# Fitting a helical minibinder to a cupin domain

The surface this binder covered was mostly β-strand, bordered by loops and short helices, with aromatic and aliphatic side chains lying among a few charged ones. It belonged to a cupin domain protein from Rhodobacterales, and the binder was a 71-residue minibinder with two helices. All structures and binding outcomes here came from computation, and none was measured.

Target sequence: MNYAKIYSDPNGVSHFRDVEVSFSPSDFASKTNPVLKSVFLSSDAGFVSVPSGWDSGWHNSPGDGFAILLQGSVEIEVGDGQVRRFSSGEVWRSTDVAGRGHVSRVVSEEDALIYMTIITNPENKT

Starting binder: MTKEEKKEEMEKLMEEKFIAHMEFGLEAADLYAEKKKQGKKVTEEDLGEAMKKLFRALRRIAKKMEKVMNS

Folding the sequences together gives this model.
């Protein structure tokens, strides 16, 4: 499966990168590219409802994490000026914890419902 | 375990955790889409089996992480 990753370059400008994920059904290490290996910290996850028409303004991700859109449509603008629209069933991952960040906008008439995780490595917090 | 072995195993377990959350989220997305076609809302009961599966996976992963941290 594929997802859009939002990341900051060394100058603090955020960009999109498409990331392909391959899964092995064995003892579950999914075979992931090196980018996924740099992500995981904690088990914070939950459902988030965001009102129609909401605009986040420029902000950083609170941590390395991903979002799966359950209902509605979200448009994301990144630091290089690219804009992507996500619909139900689509996934993005945000790693831009510093720098310019990104803007998220609920562009559907219905409220957006999102399953979000923030994944932090416990060893990196100390 | 050595410091390097602990680090490698911990990274592997964090990947498993990421995948468990992603699988649940995708199952939830499919359920929301299915219910929308029926003109229905998703209930806690509708998500129940997927959430049980997620919690079992997370519990198993947490036990493995605890062993690595204590080794």
């Amino acid at each position: 499966m594929n997802y859009a990753k939002i990341y900051s370059d060394p100058n603090g400008v955020s960009h999109f990168r498409d990331v392909e994920v391959s899964f092995s059904p064995s003892d579950f290490a999914s075979k992931t590219n090196p980018v996924l290996k740099s992500v995981f910290l904690s088990s914070d996850a939950g459902f988030v409802s965001v009102p129609s028409g909401w605009d986040s303004g420029w902000h950083n991700s609170p941590g390395d994490g991903f979002a799966i859109l359950l209902q509605g449509s979200v448009e994301i603008e990144v630091g290089d000026g690219q804009v992507r629209r996500f619909s139900s069933g689509e996934v993005w991952r945000s790693t831009d914890v510093a720098g310019r960040g990104h803007v998220s906008r609920v562009v559907s008439e219905e409220d957006a419902l999102i399953y979000m995780t923030i994944i932090t490595n416990p060893e990196n917090k100390t | 375990m050595t410091k390097e072995e602990k680090k490698e195993e911990m990274e592997k377990l964090m990947e498993e955790k990421f995948i468990a959350h992603m699988e649940f989220g995708l199952e939830a997305a499919d359920l929301y889409a299915e219910k929308k076609k029926q003109g229905k809302k998703v209930t806690e009961e509708d998500l129940g089996e997927a959430m049980k599966k997620l919690f079992r996976a997370l519990r198993r992963i947490a036990k493995k992480m605890e062993k690595v941290m204590n080794s």

Each mutant was built from, and compared with, the working design, meaning the best binder up to that point.

## p.Glu16Arg/p.Ala20Phe/p.Tyr32Glu

Placed in the starting binder, these substitutions shifted predicted binding sharply for the worse, and the model could no longer place the mutant reliably. Binder Tyr32 had rested against target Leu70, Gln71 and Leu113, and a charged glutamate may have suited those leucines poorly. However, binder Glu16, beside target Phe28, also changed, as did the previously uninvolved Ala20.

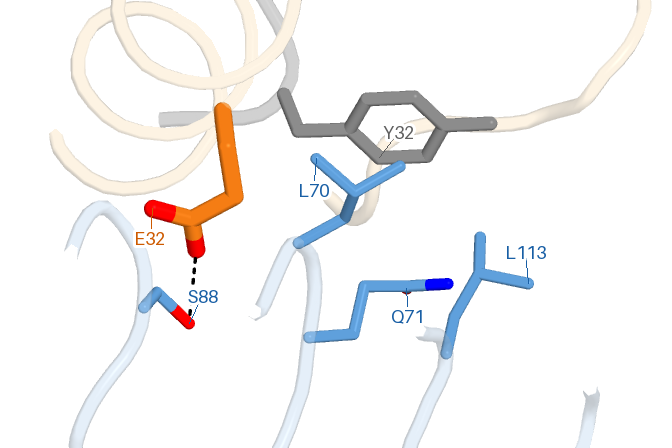
The p.Tyr32Glu site with target Leu70, Gln71 and Leu113, showing the old side chain in gray, the new in orange and target residues in blue. Throughout, dashed lines are the polar contacts of just the one model drawn; some don't hold up in repeat predictions, and the text doesn't count them.

## p.Lys17Arg/p.Ile19Thr/p.Leu26Met/p.Lys64Asn

This mutant ended up binding worse in the prediction, and its pose moved. Binder Arg17 formed a salt bridge with target Asp44, but the bridge from binder Lys36 to target Glu110 disappeared. Binder Ile19 had nestled against target Phe23 and Phe28, whereas the smaller, polar threonine only grazed Phe28, a plausible cost. Binder Met26 still met target Met1, and position 64 stayed clear.

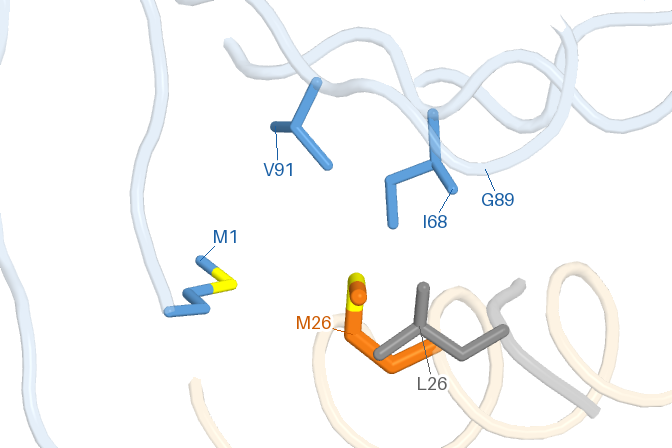
The p.Leu26Met site with target Met1, Ile68 and Val91.

## p.Met14Trp/p.Phe18Tyr/p.His21Ile/p.Leu26Met

The computed consequence was much weaker binding, with no trustworthy arrangement of the complex. Isoleucine could not reproduce binder His21's hydrogen bond to target Tyr115. The binder also gained a hydroxyl at position 18, which had faced nonpolar target Leu36, Phe66 and Ile119, and a bulky ring at 14, near target Phe40 and Pro122. Any of these could have hurt.

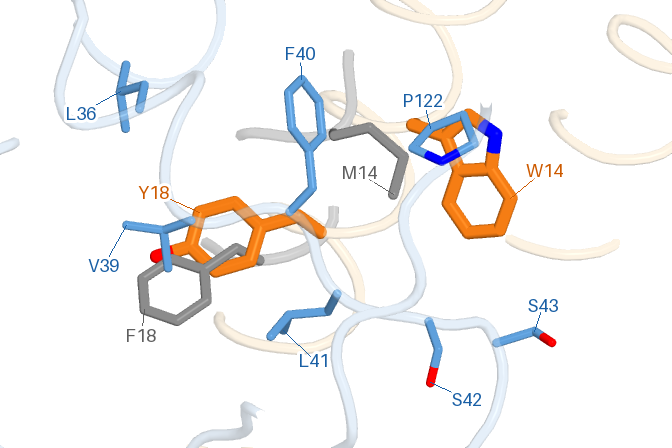
The p.Phe18Tyr and p.Met14Trp sites with target Leu36, Phe40 and Pro122.

## p.Ile19Val/p.Tyr32Leu/p.Lys36His

The model flagged a possible large loss of affinity and found no dependable binding mode. Binder positions 19 and 32 stayed hydrophobic but shrank, perhaps leaving gaps. At binder position 36, the shorter, mostly neutral histidine was a poor chemical substitute for the lysine that had paired with target Glu110.

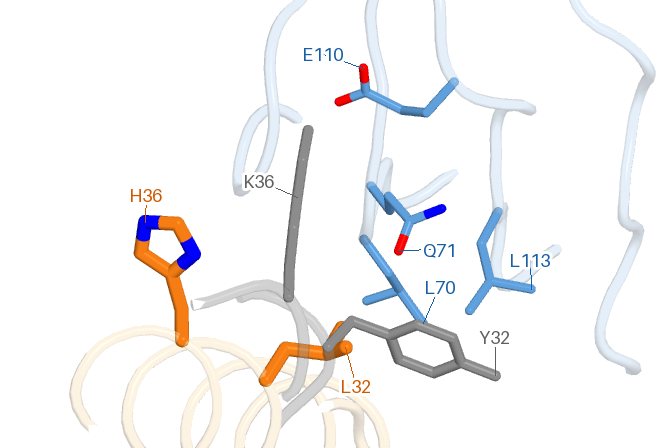
The p.Tyr32Leu and p.Lys36His sites with target Leu70, Glu110 and Leu113.

## p.Met10Ile/p.Phe18Met/p.Phe24Ile/p.Lys36Gln

According to the model, this set likely diminished binding greatly, leaving the binder's placement uncertain. The binder lost two rings, including Phe24, which had leaned on target Phe47 and Tyr115, along with the charge facing target Glu110. Binder Met10 had been peripheral, making it a less obvious suspect.

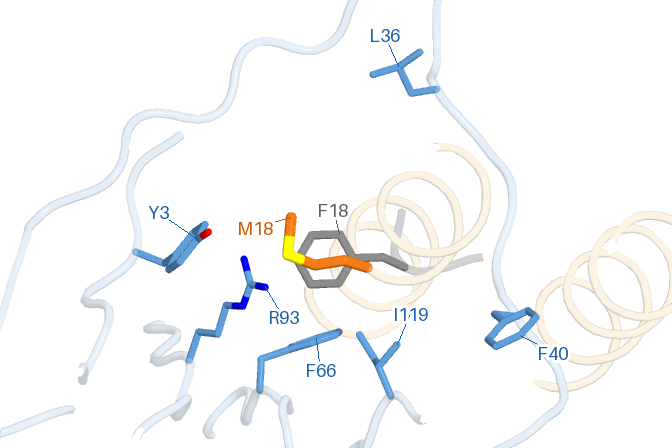
The p.Phe18Met site with target Leu36, Phe66 and Ile119.

## p.Arg56Lys

This substitution left predicted binding about where it was, although the pose moved. It preserved a positive charge on the binder's second helix, where neither side chain held a lasting contact with the target. The starting binder remained the working design.

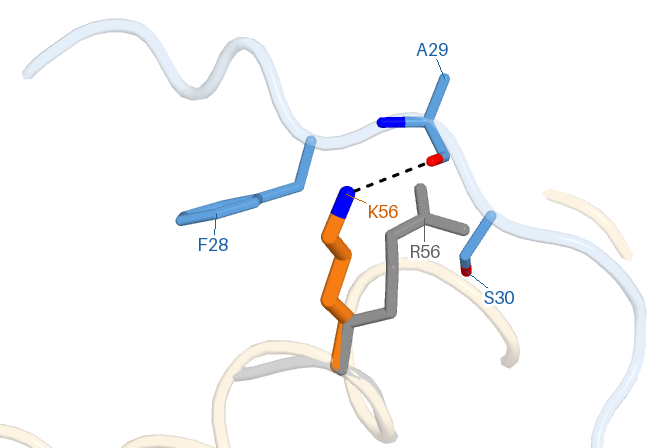
The p.Arg56Lys site with target Phe28, Ala29 and Ser30, with the old binder overlaid on the new pose.

## p.Ile19Met

With methionine here, the binder was predicted to bind about as well as before. The new side chain kept target Phe23 and traded Phe28 for Val21, apparently an even hydrophobic exchange. A salt bridge also appeared between binder Lys17 and target Asp44, but the mutant was not kept.

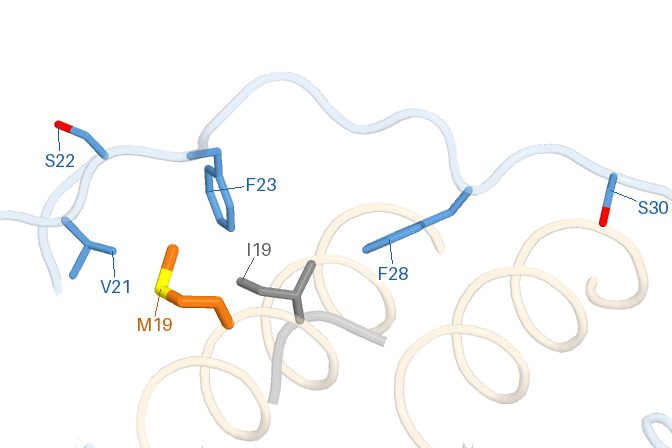
The p.Ile19Met site with target Val21, Phe23 and Phe28.

## p.Glu16Tyr/p.Phe18Ile/p.Met22Leu/p.Ala29His

The modelled result was preserved binding. Binder Met22 had touched target Met1 and Phe66, while leucine settled among Phe23, Phe66, Ile68 and Val91. Binder His29 added hydrogen bonds to target Ser88 and the Gly89 backbone. Binder Tyr16 stayed on target Phe28, and binder Ile18 let go of target Leu36. The new contacts brought no clear net benefit, and nothing was carried forward.

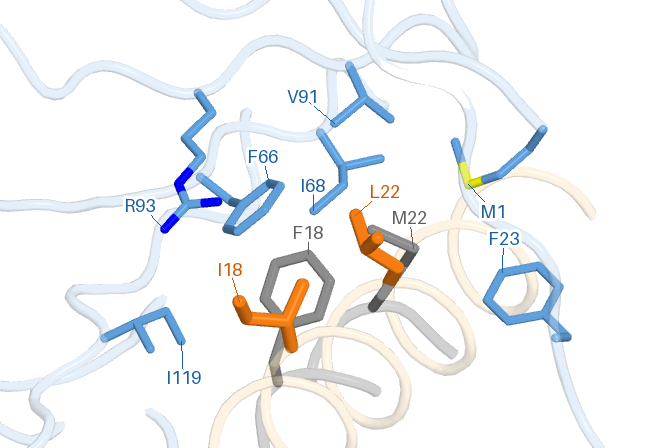
The p.Met22Leu and p.Phe18Ile sites with target Phe23, Phe66, Val91 and Ile119.

## p.Lys12Arg/p.Glu15Tyr/p.Lys17Arg/p.Tyr32His

The prediction pointed to a possible steep drop in affinity, with no convincing complex. Binder positions 12, 15 and 17 had made little or no contact. That cast suspicion on position 32, where a smaller, more polar ring may have covered the target's leucines less well.

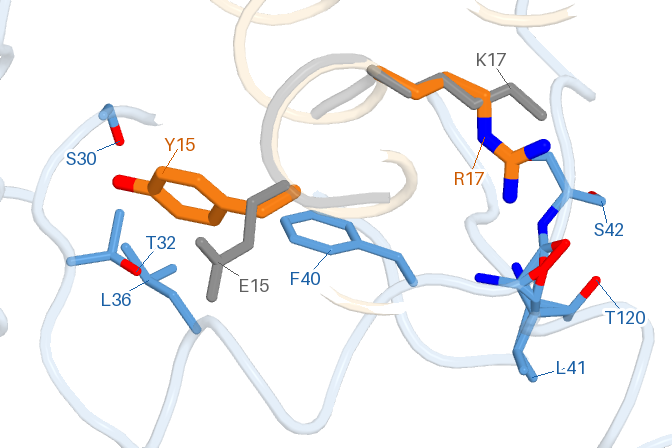
The p.Glu15Tyr and p.Lys17Arg sites, overlaid on the earlier design's pose, with target Leu36, Phe40 and Ser42.

## p.Met10His/p.His21Gln/p.Tyr32Arg

From what the model said, these substitutions likely weakened binding severely, and the mutant's position was unresolved. Two binder rings were replaced together: His21, beside target Tyr115 and Thr117, and Tyr32. Glutamine can form hydrogen bonds, but that ability did not rescue this combination.

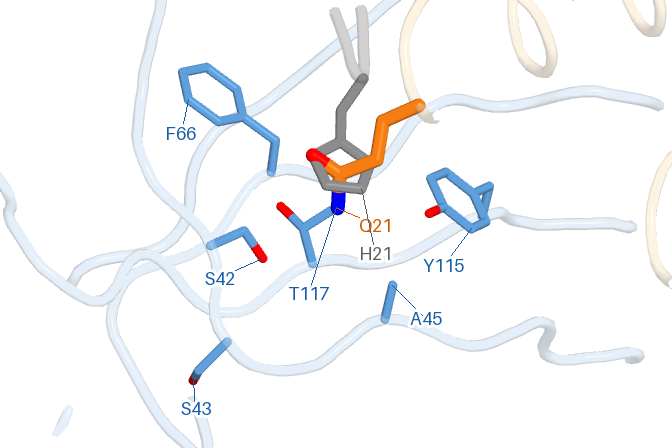
The p.His21Gln site with target Phe66, Tyr115 and Thr117.

## p.Met14Trp/p.Glu15Tyr/p.Lys17Val/p.Met22Leu

In the working design, this set shifted predicted binding very unfavorably, and no reliable docking emerged. Binder Leu22 had been tolerated earlier, whereas Trp14 and Tyr15 had each appeared in another poorly predicted mutant. Crowding by these large rings was one possible explanation.

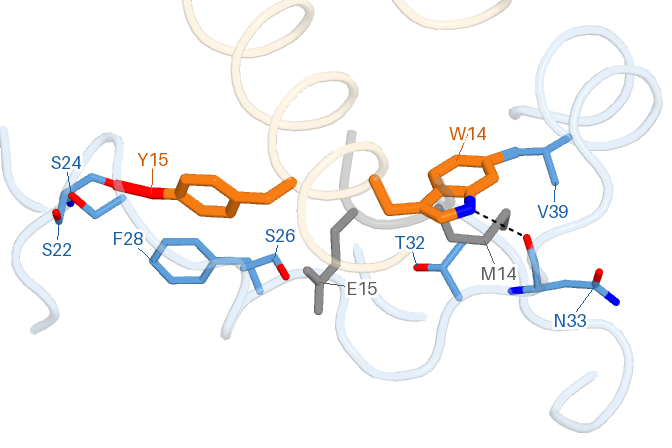
The p.Met14Trp and p.Glu15Tyr sites with target Phe28, Thr32 and Val39.

## p.Met22Leu/p.Ala50Pro/p.Lys52Arg/p.Arg56Lys

This mutant ended up binding better in the model and became the working design. Binder Leu22 again left target Met1 to sit among Phe23, Phe66, Ile68 and Val91, a hydrophobic cluster suited to its branched side chain. The other three substitutions made no persistent target contacts. Leucine was therefore a plausible contributor, though it was never tested alone.

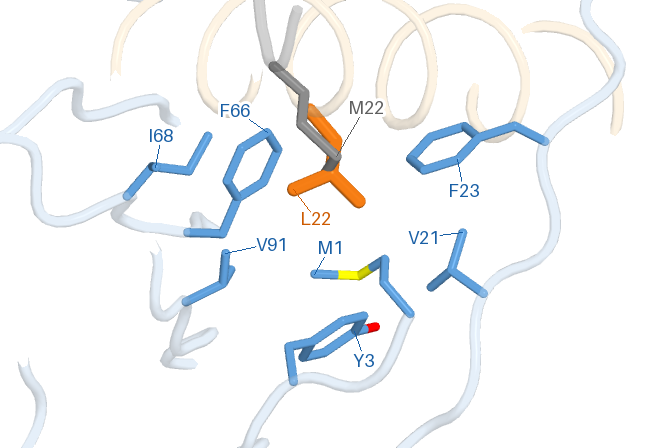
The p.Met22Leu site with target Phe23, Phe66, Ile68 and Val91.

## p.Phe55Asp

The predicted consequence was strengthened binding, and the substitution was carried forward. Binder Phe55 had found no stable partner on the target, but aspartate hydrogen-bonded to target Ser38 and touched Val39. A small acceptor seemed to suit this spot better than a ring. Elsewhere, binder Met51 reached target Leu36, while binder Ala28 left target Leu70.

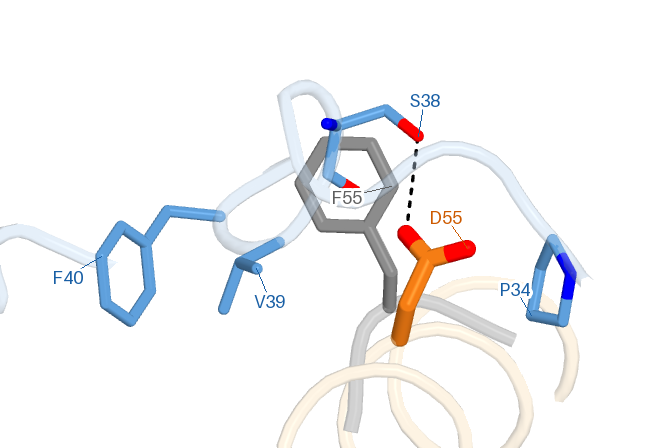
The p.Phe55Asp site with target Ser38 and Val39.

## p.Met10Ile/p.Lys17Val/p.His21Asn/p.Leu26Ser

The model signalled a possible major loss of affinity and could not settle on a pose. In the working design, binder His21 had touched target Phe66, Thr117 and Ile119 while hydrogen-bonding to Tyr115, and binder Leu26 had covered target Met1 and Phe23. Small polar replacements probably filled these sites poorly. Binder Met10 and Lys17 had also been touching the target, at Pro122 and Ile119 respectively.

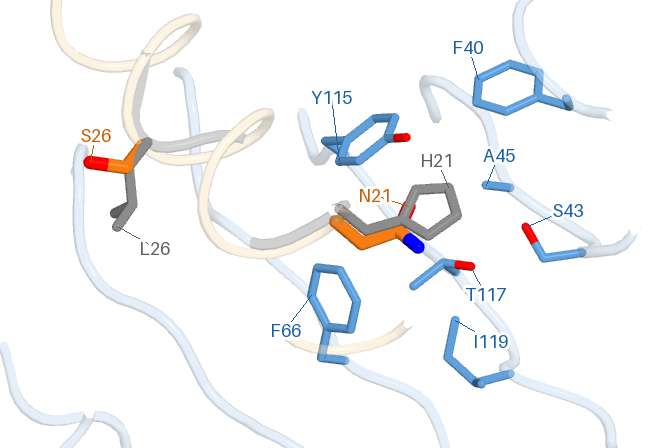
The p.His21Asn and p.Leu26Ser sites, overlaid on the earlier design's pose, with target Phe66, Tyr115 and Thr117.

## p.Phe18Leu/p.Glu23Ala/p.Met51Phe

By the model's account, this trio likely enhanced binding, and it became the working design. Binder Phe51 extended methionine's contact with target Leu36 to Lys37 and Phe40, plausibly burying more nonpolar surface. Binder Leu18 kept target Phe66 and exchanged Tyr3 and Arg93 for Asp64 and Ile119, while binder Ala23 largely withdrew from target Phe23.

Binder Lys17 also bridged to target Asp44. The predicted gain came despite lost contacts with target Pro122 and Glu123, and despite binder Glu15 approaching the similarly charged target Asp64.

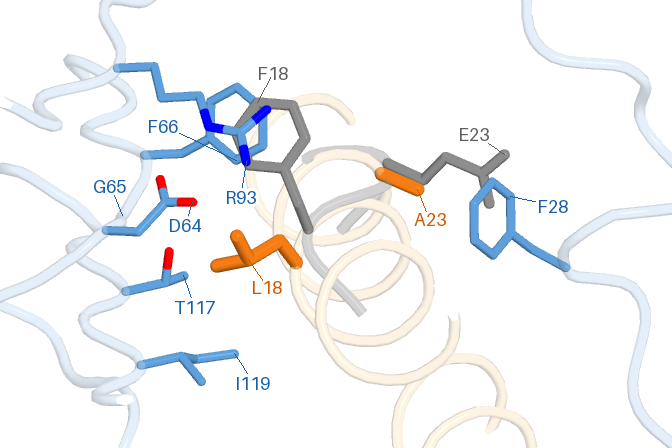
The p.Phe18Leu and p.Glu23Ala sites with target Asp64, Phe66 and Ile119.

## p.Ile19Ala/p.Leu22Ile/p.Phe51Met

These substitutions shifted predicted binding unfavorably and moved the pose. Binder Ala19 lost target Phe23 and Phe66, binder Ile22 reached only target Met1 and Phe66, and binder Met51 had no regular partner. The salt bridge from binder Glu15 to target Arg93 also broke. Poorer hydrophobic packing at several sites probably contributed, and the mutant was dropped.

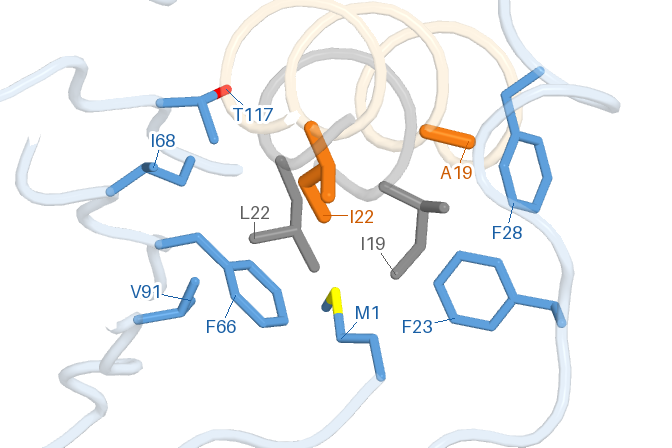
The p.Leu22Ile and p.Ile19Ala sites with target Phe23, Phe66, Ile68 and Val91.

## The final design

The best binder carried p.Phe18Leu/p.Met22Leu/p.Glu23Ala/p.Ala50Pro/p.Met51Phe/p.Lys52Arg/p.Phe55Asp/p.Arg56Lys. It was predicted to bind far better than the start, with a confidently modelled interface.

Final binder: MTKEEKKEEMEKLMEEKLIAHLAFGLEAADLYAEKKKQGKKVTEEDLGEPFRKLDKALRRIAKKMEKVMNS

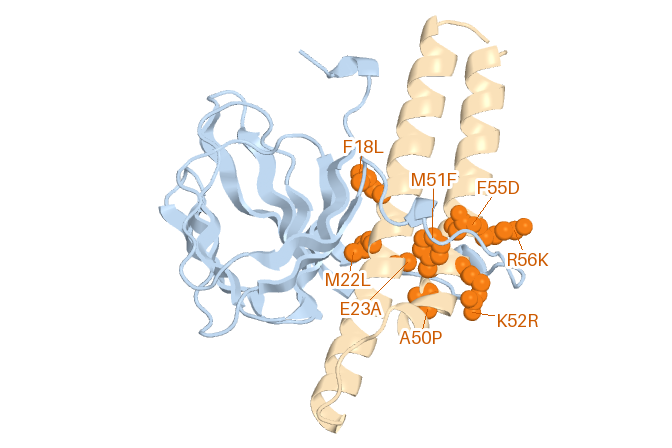
The final complex, with the target pale blue, the binder pale orange and side chains differing from the start as orange spheres.

## What this target wants

The predictions favored a hydrophobic face on the binder's first helix, with Leu18, Ile19 and Leu22 around target Phe66, and Leu26 against target Met1 and Phe23. They also favored keeping three binder rings: His21 for its hydrogen bond to target Tyr115, Phe24 against target Phe47 and Tyr115, and Tyr32 over target Leu70 and Leu113. Binder Glu15, Lys17 and Lys36 supplied complementary charges for target Arg93, Asp44 and Glu110.

On the second helix, the favored design set an aromatic ring at binder position 51 against target Leu36 and Phe40. Aspartate at binder position 55 was the only substitution to improve predicted binding alone, although its hydrogen bond was not evident in the final complex.

The predictions argued against replacing binder His21, Phe24, Tyr32 or Lys36, shrinking Ile19, or putting tryptophan at 14 or tyrosine at 15. Each warning came from mutants with several substitutions, so the individual costs remained uncertain.